The target is a putative Fis-like DNA-binding protein from Pseudomonadota.

Target sequence: MMKDINDKNSCEVGLACVVESKLKTYFKALNGDKPAPCLYGHIIREIEKPLISTVLKHTNGNKVKAAALLGINRNTLYKKIQEHDLGQG

Starting minibinder sequence: GPSPRARRRARLLRRLEILERLVEAFQDIQESVKPRAARRMRELEREAAGGRRRSARRERAFLNFMVSLIAGLKQELKRQRRRTRRQIAAVQ

In silico complex, binder last:
Amino acid sequence: MMKDINDKNSCEVGLACVVESKLKTYFKALNGDKPAPCLYGHIIREIEKPLISTVLKHTNGNKVKAAALLGINRNTLYKKIQEHDLGQG
Amino acid sequence: GPSPRARRRARLLRRLEILERLVEAFQDIQESVKPRAARRMRELEREAAGGRRRSARRERAFLNFMVSLIAGLKQELKRQRRRTRRQIAAVQ
């Protein structure tokens, strides 16, 4: 009977919710231990690079369109392309 | 130019196409990461038995997190793909 679950709320926040949920579970599982060092770098290596590469391939290297699809600033995208050595586009 | 309905439909179709490719990309990531993580977890069990319990526990927790995150992101992308398909049908 519940209505309006997805009608006015942004569904695009779903990926952010997954990330937040998994991070909370991870921190809880540590039970006070320090998290693994370089957490950001590990996430970047395994997730951000394929995400950006896939969107760039989809836009045929058009960085303006890729940034819009990713929801990030163009300058931010350019920096990430350099960081991941994705100079194909 | 094109009508508001036509513009919305075109945006949804572009979104659907990117979502399909992202689901494929995350499937490929998962297939790469899961076996590497499993191998490393087996090594960590041996390291824990050898007295490095705290370090091994931390790394296992991180590997579980990465595997779970990749799976969760793929599942959410599949959910968004289904939603986008429904939105396209509703515009028709």

Every structure and binding outcome described here is a computed prediction, and none has been measured.

## Variant 1: R15N

The starting design is the first template, and its R15, in helix 1, has no steady contact with the target. Is R15N tolerated without loss of affinity?

Result: Yes, predicted affinity is about the same. Asparagine does not engage the target either, and the template stays as it is.

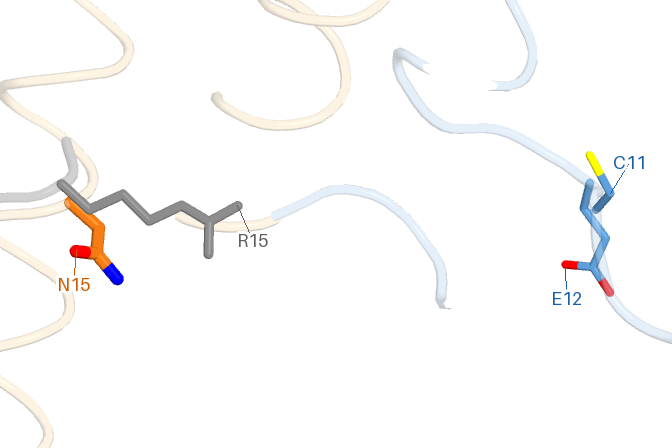
R15N near target C11 and E12, with the old side chain gray, the new one orange and target residues blue. Each close-up shows one of several predicted models, with close polar atoms joined by dashes; some don't hold up in repeat predictions, and the text doesn't count them.

## Variant 2: D28I and A61I

Binder D28, in helix 1, makes no steady contact, while A61, in helix 2, rests on target Y26. How do D28I and A61I affect binding?

Result: Favourably: predicted binding improves, and this becomes the template. I61 reaches target Y26, A29 and L30, while I28 has no steady partner. Binder R57 gains a hydrogen bond to the backbone of target A29, and R58 a salt bridge to target D33. Isoleucine plausibly covers the nonpolar patch better than alanine, though neither mutation is tested alone.

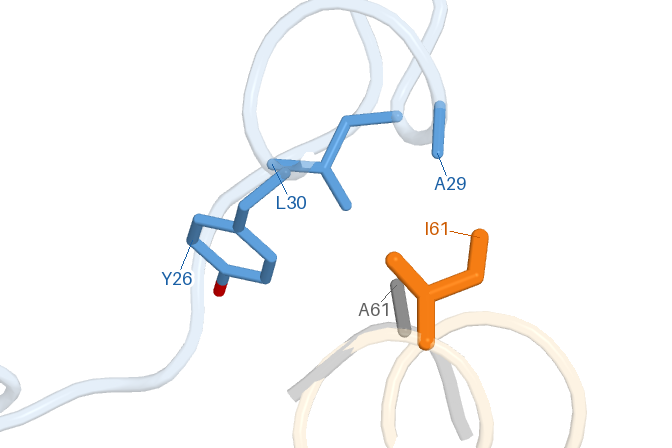
A61I beside target Y26, A29 and L30.

## Variant 3: I61M and R83A

In helix 2, binder I61 lies against target Y26, A29 and L30, and R83 has no steady partner. Would I61M with R83A be worth keeping?

Result: No, predicted binding declines. M61 keeps target A29 and L30 but loses Y26, and the binder shifts. Helix 1 rearranges its contacts, while binder R57 loses its hydrogen bond. Flexible methionine may seat this region less firmly, although R83A could contribute.

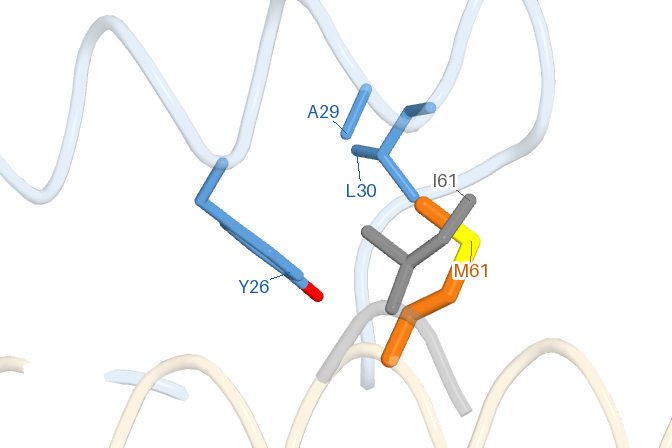
I61M with target Y26, A29 and L30.

## Variant 4: R15D and E17V

In helix 1, binder E17 touches target H58, while R15 is unengaged. Would the binder bind better or worse after R15D and E17V?

Result: Neither, predicted binding is similar, and the template stands. Neither new residue holds a target contact, while binder M66 gains one with target I47. The glutamate's contact with target H58 appears dispensable.

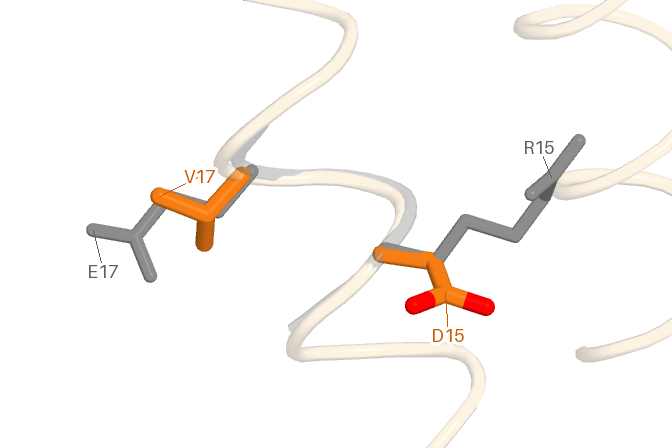
E17V and R15D, with the old binder laid onto the new pose and no target residue close enough to draw.

## Variant 5: F65Y and R79H

In helix 2, binder F65 nestles among target K22, L23, Y26, L39 and I43, and R79 touches target V13. Would F65Y with R79H hurt the binder's grip?

Result: Yes, predicted binding is far weaker, and both are dropped. The binder cannot be placed reliably, so its new contacts are unknown. A hydroxyl may be unwelcome in the largely nonpolar pocket, but this variant cannot separate that from the effect of R79H.

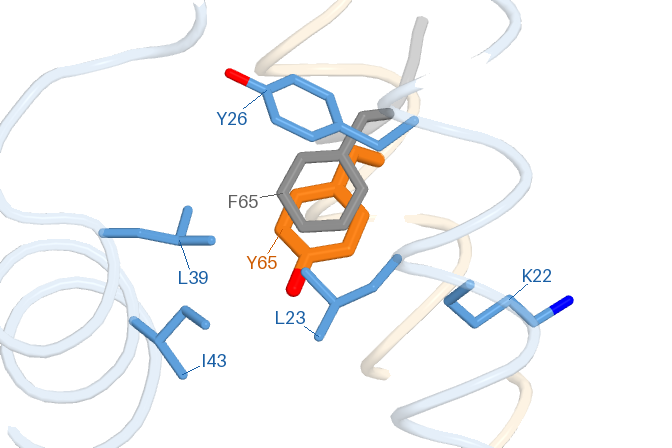
F65Y among target K22, L23, Y26, L39 and I43.

## Variant 6: F65I

The ring of binder F65 occupies that same pocket, between target helices. Is F65I alone affinity-enhancing, affinity-reducing or neutral?

Result: Strongly affinity-reducing in the prediction, so F65 stays. No trustworthy bound arrangement emerges. The shorter, branched isoleucine probably cannot fill the space of a flat ring, which suggests that hydrophobicity alone is not enough.

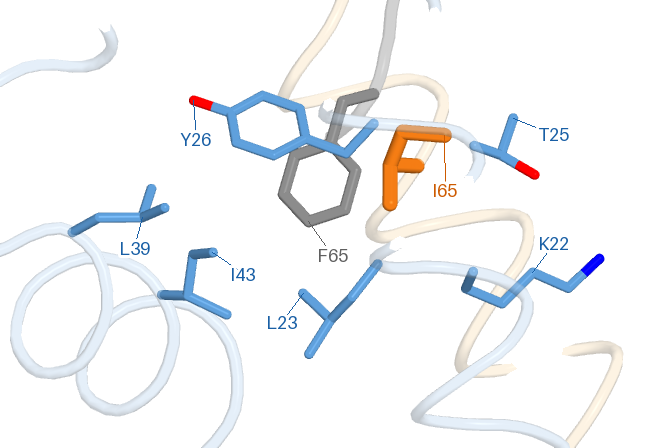
F65I among target K22, L23, T25, Y26, L39 and I43.

## Variant 7: E17Y and L69V

Binder E17 touches target H58, and binder L69, in helix 2, meets target V19, K22 and I43. Are E17Y and L69V tolerated without loss of affinity?

Result: No, predicted affinity falls, and the pair is set aside. Y17 still touches target H58, but V69 no longer reaches target I43, and binder I18 loses the target's own L69. Valine's shorter reach is a plausible cause, though E17Y may share responsibility.

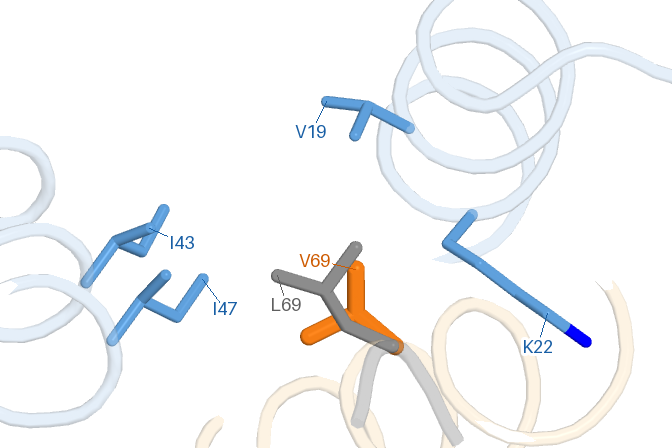
L69V with target V19, K22, I43 and I47.

## Variant 8: R36Y

Binder R36, in helix 1, forms a salt bridge with target E46. What is the effect of R36Y on binding?

Result: Unfavourable: modelled binding suffers, and R36 is retained. Tyrosine finds no steady partner, and binder R58 also loses its bridge to target D33 and its contact with K34. A neutral ring presumably cannot replace the charge pairing with the glutamate.

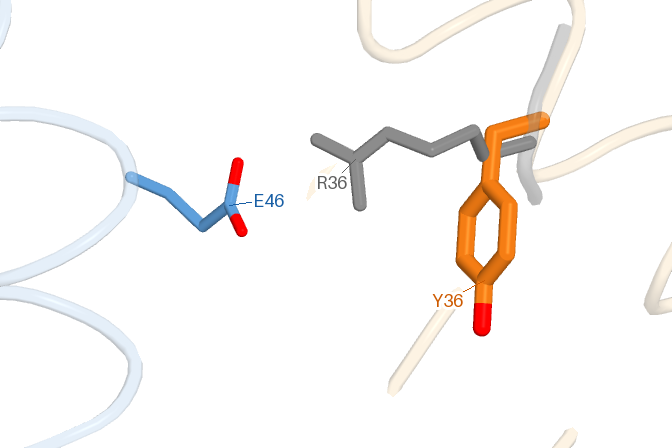
R36Y near target E46.

## Variant 9: R21I

Binder R21, in helix 1, leans on target H58. If R21I were adopted, would it be worth keeping?

Result: Yes, predicted binding improves greatly, and R21I joins the template. I21 sits against target T54, V55 and H58. Binder E24 gains target T54 and a salt bridge to K57, and I29 gains target I47, although I18 loses target L69. A compact nonpolar side chain probably lets helix 1 settle against this target helix better than a long, charged one does.

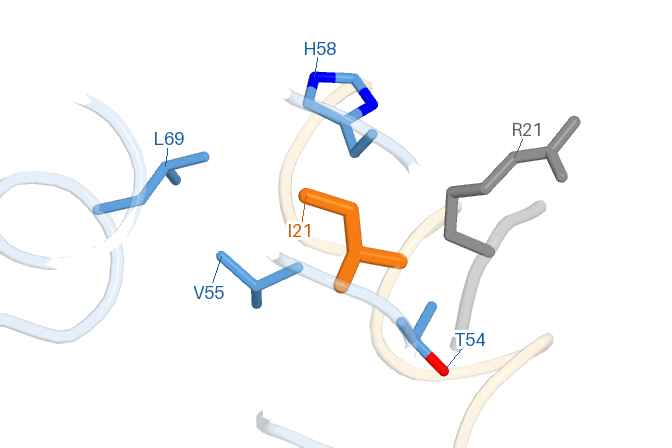
R21I with target T54, V55, H58 and L69.

## Variant 10: I28Y and F65S

In this template, binder I28 touches target P50, and F65 fills its pocket beside target Y26. Would the binder bind better or worse after I28Y and F65S?

Result: Far worse, by prediction, so neither is kept. S65 retains only target Y26, while Y28 moves to target T54 and hydrogen-bonds to K57. Binder I21 loses target T54, and binder L69 loses target I43. Emptying the pocket is the likely main cost, in line with F65I, but I28Y is not tested separately.

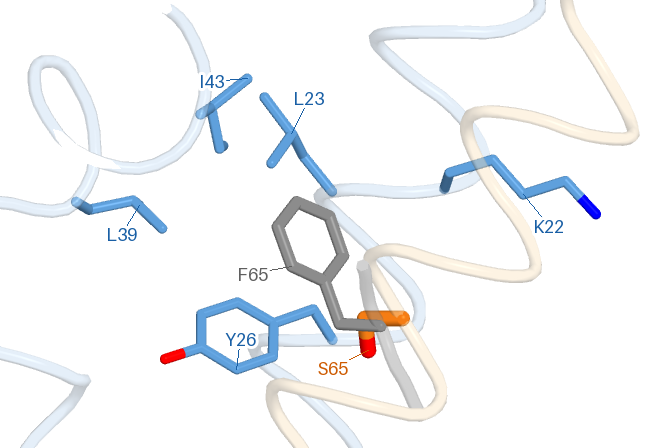
F65S among target K22, L23, Y26, L39 and I43.

## Variant 11: R81K

Binder R81, in helix 2, has no lasting target contact. Would R81K hurt the binder's grip?

Result: No, binding is expected to hold steady, and the template is unchanged. Lysine preserves the positive charge and likewise stays out of the interface.

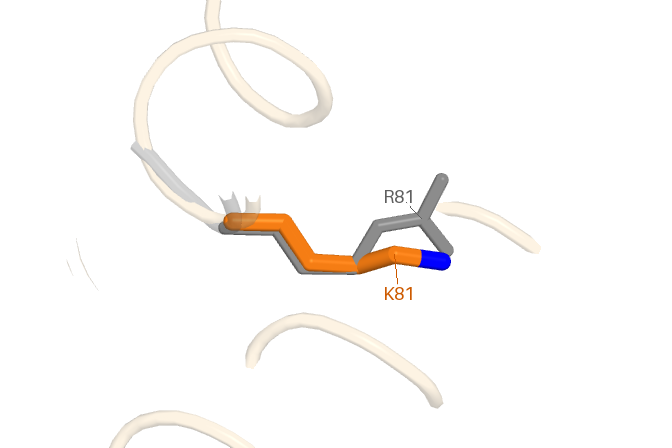
R81K, with no target residue close enough to draw.

## Variant 12: R57S

Binder R57, in helix 2, hydrogen-bonds to the backbone of target A29 and forms a salt bridge with target D33. Is R57S affinity-enhancing, affinity-reducing or neutral?

Result: Neutral as modelled, and R57 remains. Serine makes neither interaction. These polar links may add little because water competes for them, and binder R58 also pairs with target D33.

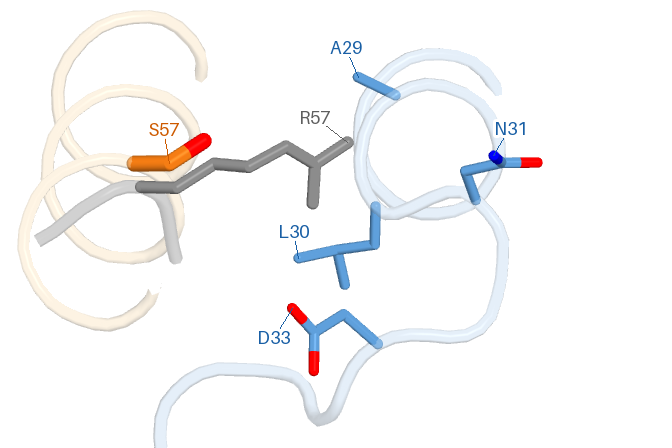
R57S near target A29, L30, N31 and D33.

## Variant 13: R54H and M66Y

In helix 2, binder R54 grazes target D33, and M66 lies against target I43 and E46. Are R54H and M66Y tolerated without loss of affinity?

Result: No, computed affinity drops, and the template stands. H54 still only brushes target D33, while Y66 keeps target E46 but loses I43. Binder V33 parts from target E46, and F65 from target L39. A rigid ring may fit less well than pliable methionine, though the mutations are not separated.

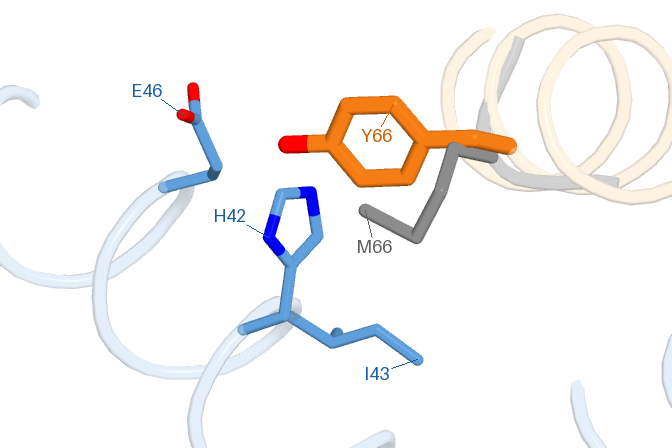
M66Y with target H42, I43 and E46.

## Variant 14: I29A

Binder I29, in helix 1, contacts target E46, I47 and P50. How does I29A affect binding?

Result: Favourably: predicted binding improves, and I29A enters the template. Alanine touches only target P50, and binder I21 loses target T54. The contacts do not explain the gain, although relief of crowding between the helices is one possibility.

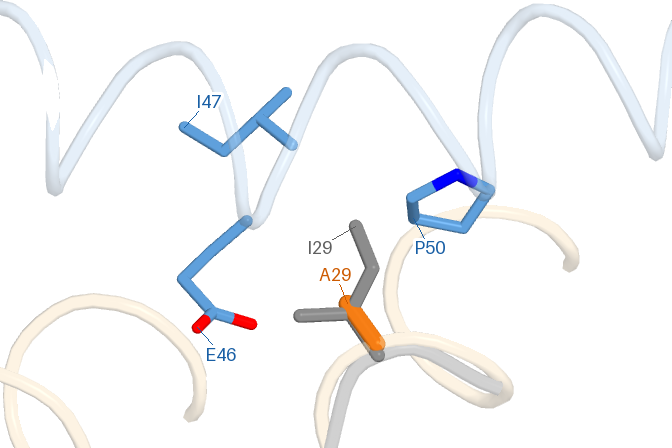
I29A facing target E46, I47 and P50.

## Variant 15: F62V and Q80H

In helix 2, binder F62 sits among target Y26, A36, L39 and H42, while Q80 skims target G14 and L15. Would F62V with Q80H be worth keeping?

Result: No, predicted binding declines sharply. V62 loses target L39 and H42, and H80 lightly brushes target V13 and G14. Binder R58 loses its bridge to target D33, though M66 gains target H42 and I21 regains target T54. Valine probably leaves the ring's space underfilled, but Q80H cannot be excluded as a cause.

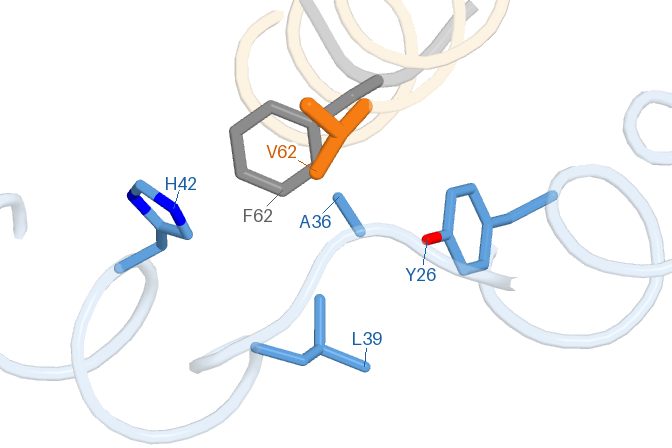
F62V among target Y26, A36, L39 and H42.

## Variant 16: F65Y

Binder F65 still contacts target K22, L23, Y26, L39 and I43. Would the binder bind better or worse after F65Y alone?

Result: Worse, according to the prediction, so phenylalanine stays. Tyrosine keeps the same neighbours, while binder I21 regains target T54 and R58 loses target K34. Since the ring still fits, the likely cost is burying a polar hydroxyl. The loss is smaller than with F65Y and R79H together, but the template also differs.

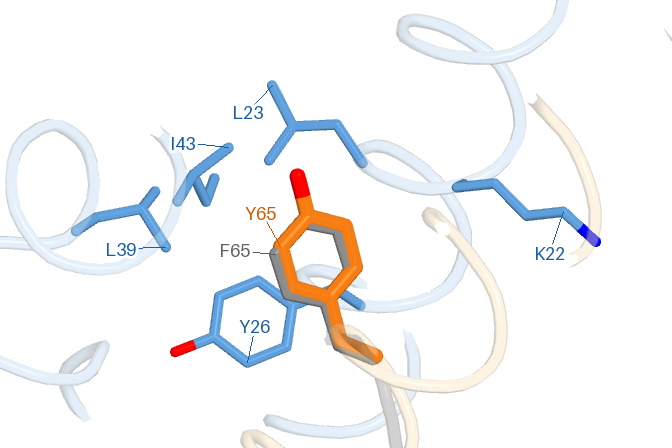
F65Y with target K22, L23, Y26, L39 and I43.

## Variant 17: R42P

Binder R42, in helix 1, has no steady partner on the target. Would R42P hurt the binder's grip?

Result: No, modelled binding holds steady, and the template keeps R42. Proline is also unengaged, while binder I21 regains target T54. Proline often disrupts helices, so this result says little about its safety elsewhere.

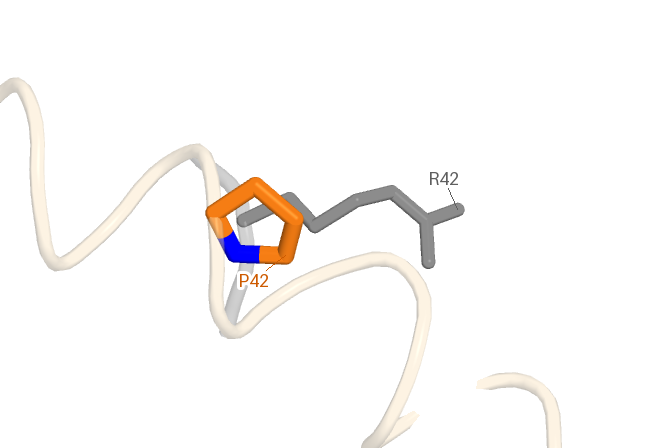
R42P, with no target residue near enough to show.

## Variant 18: R85Q

Binder R85, late in helix 2, does not engage the target. Is R85Q affinity-enhancing, affinity-reducing or neutral?

Result: Neutral in the prediction, and it is not carried forward. Glutamine makes no steady contact either, so this charge seems unimportant to the interface.

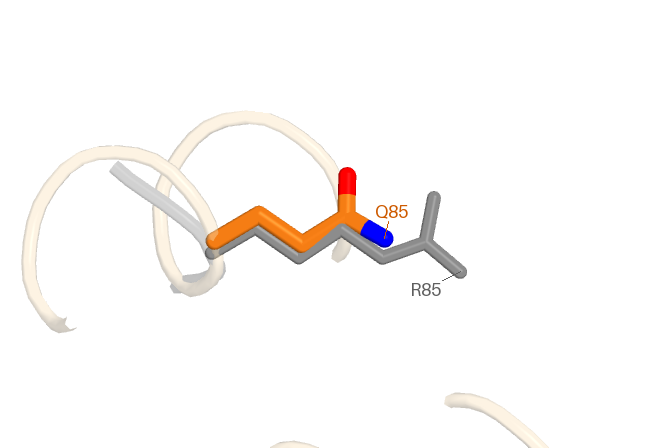
R85Q, with no target residue close enough to draw.

## Variant 19: F26I

Binder F26, in helix 1, rests on target I47. Is F26I tolerated without loss of affinity?

Result: Yes, predicted affinity barely changes, and the template keeps F26. Isoleucine loses the contact with target I47, which suggests that this ring contributes much less than the enclosed one of binder F65.

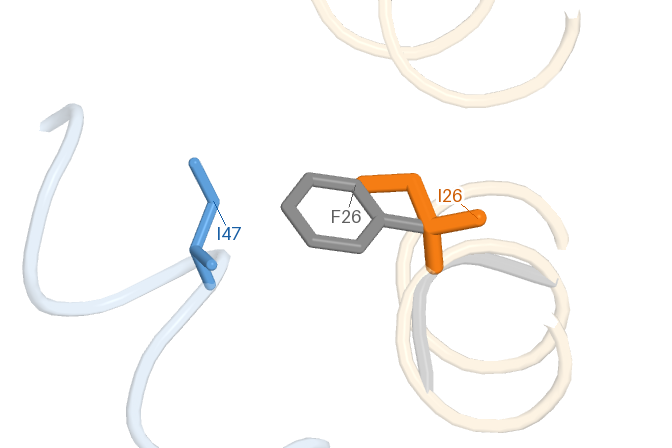
F26I near target I47.

## Which design ranks best overall?

The best design carries R21I, D28I, I29A and A61I. It is predicted to bind far better than the start, with a confidently modelled interface.

Final sequence: GPSPRARRRARLLRRLEILEILVEAFQIAQESVKPRAARRMRELEREAAGGRRRSARRERIFLNFMVSLIAGLKQELKRQRRRTRRQIAAVQ

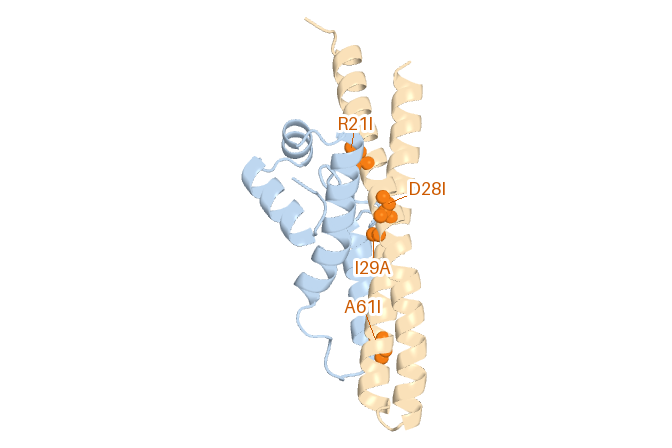
The whole final complex, with the target pale blue, the binder pale orange and side chains that differ from the start as orange spheres.

## What does this target want from a binder?

The predictions favour a closely fitted nonpolar face on binder helix 2. Phenylalanine at 65, enclosed by target K22, L23, Y26, L39 and I43, has the firmest support. Paired mutations also point to an aromatic ring at binder position 62, isoleucine at 61, methionine at 66 and leucine at 69.

On helix 1, they favour isoleucine at 21 near target H58, a small alanine at 29 opposite target P50, and arginine at 36 to pair with target E46. Binder I28 also touches target P50, but its own contribution is unresolved. The mutations tried at binder positions 15, 26, 42, 57, 81 and 85 make little predicted difference.

The predictions argue against shrinking the rings at binder positions 62 and 65, adding a hydroxyl at 65, or replacing the charge at 36 with a neutral ring. Less certainly, they also disfavour methionine at 61, tyrosine at 66 and a shorter side chain at 69.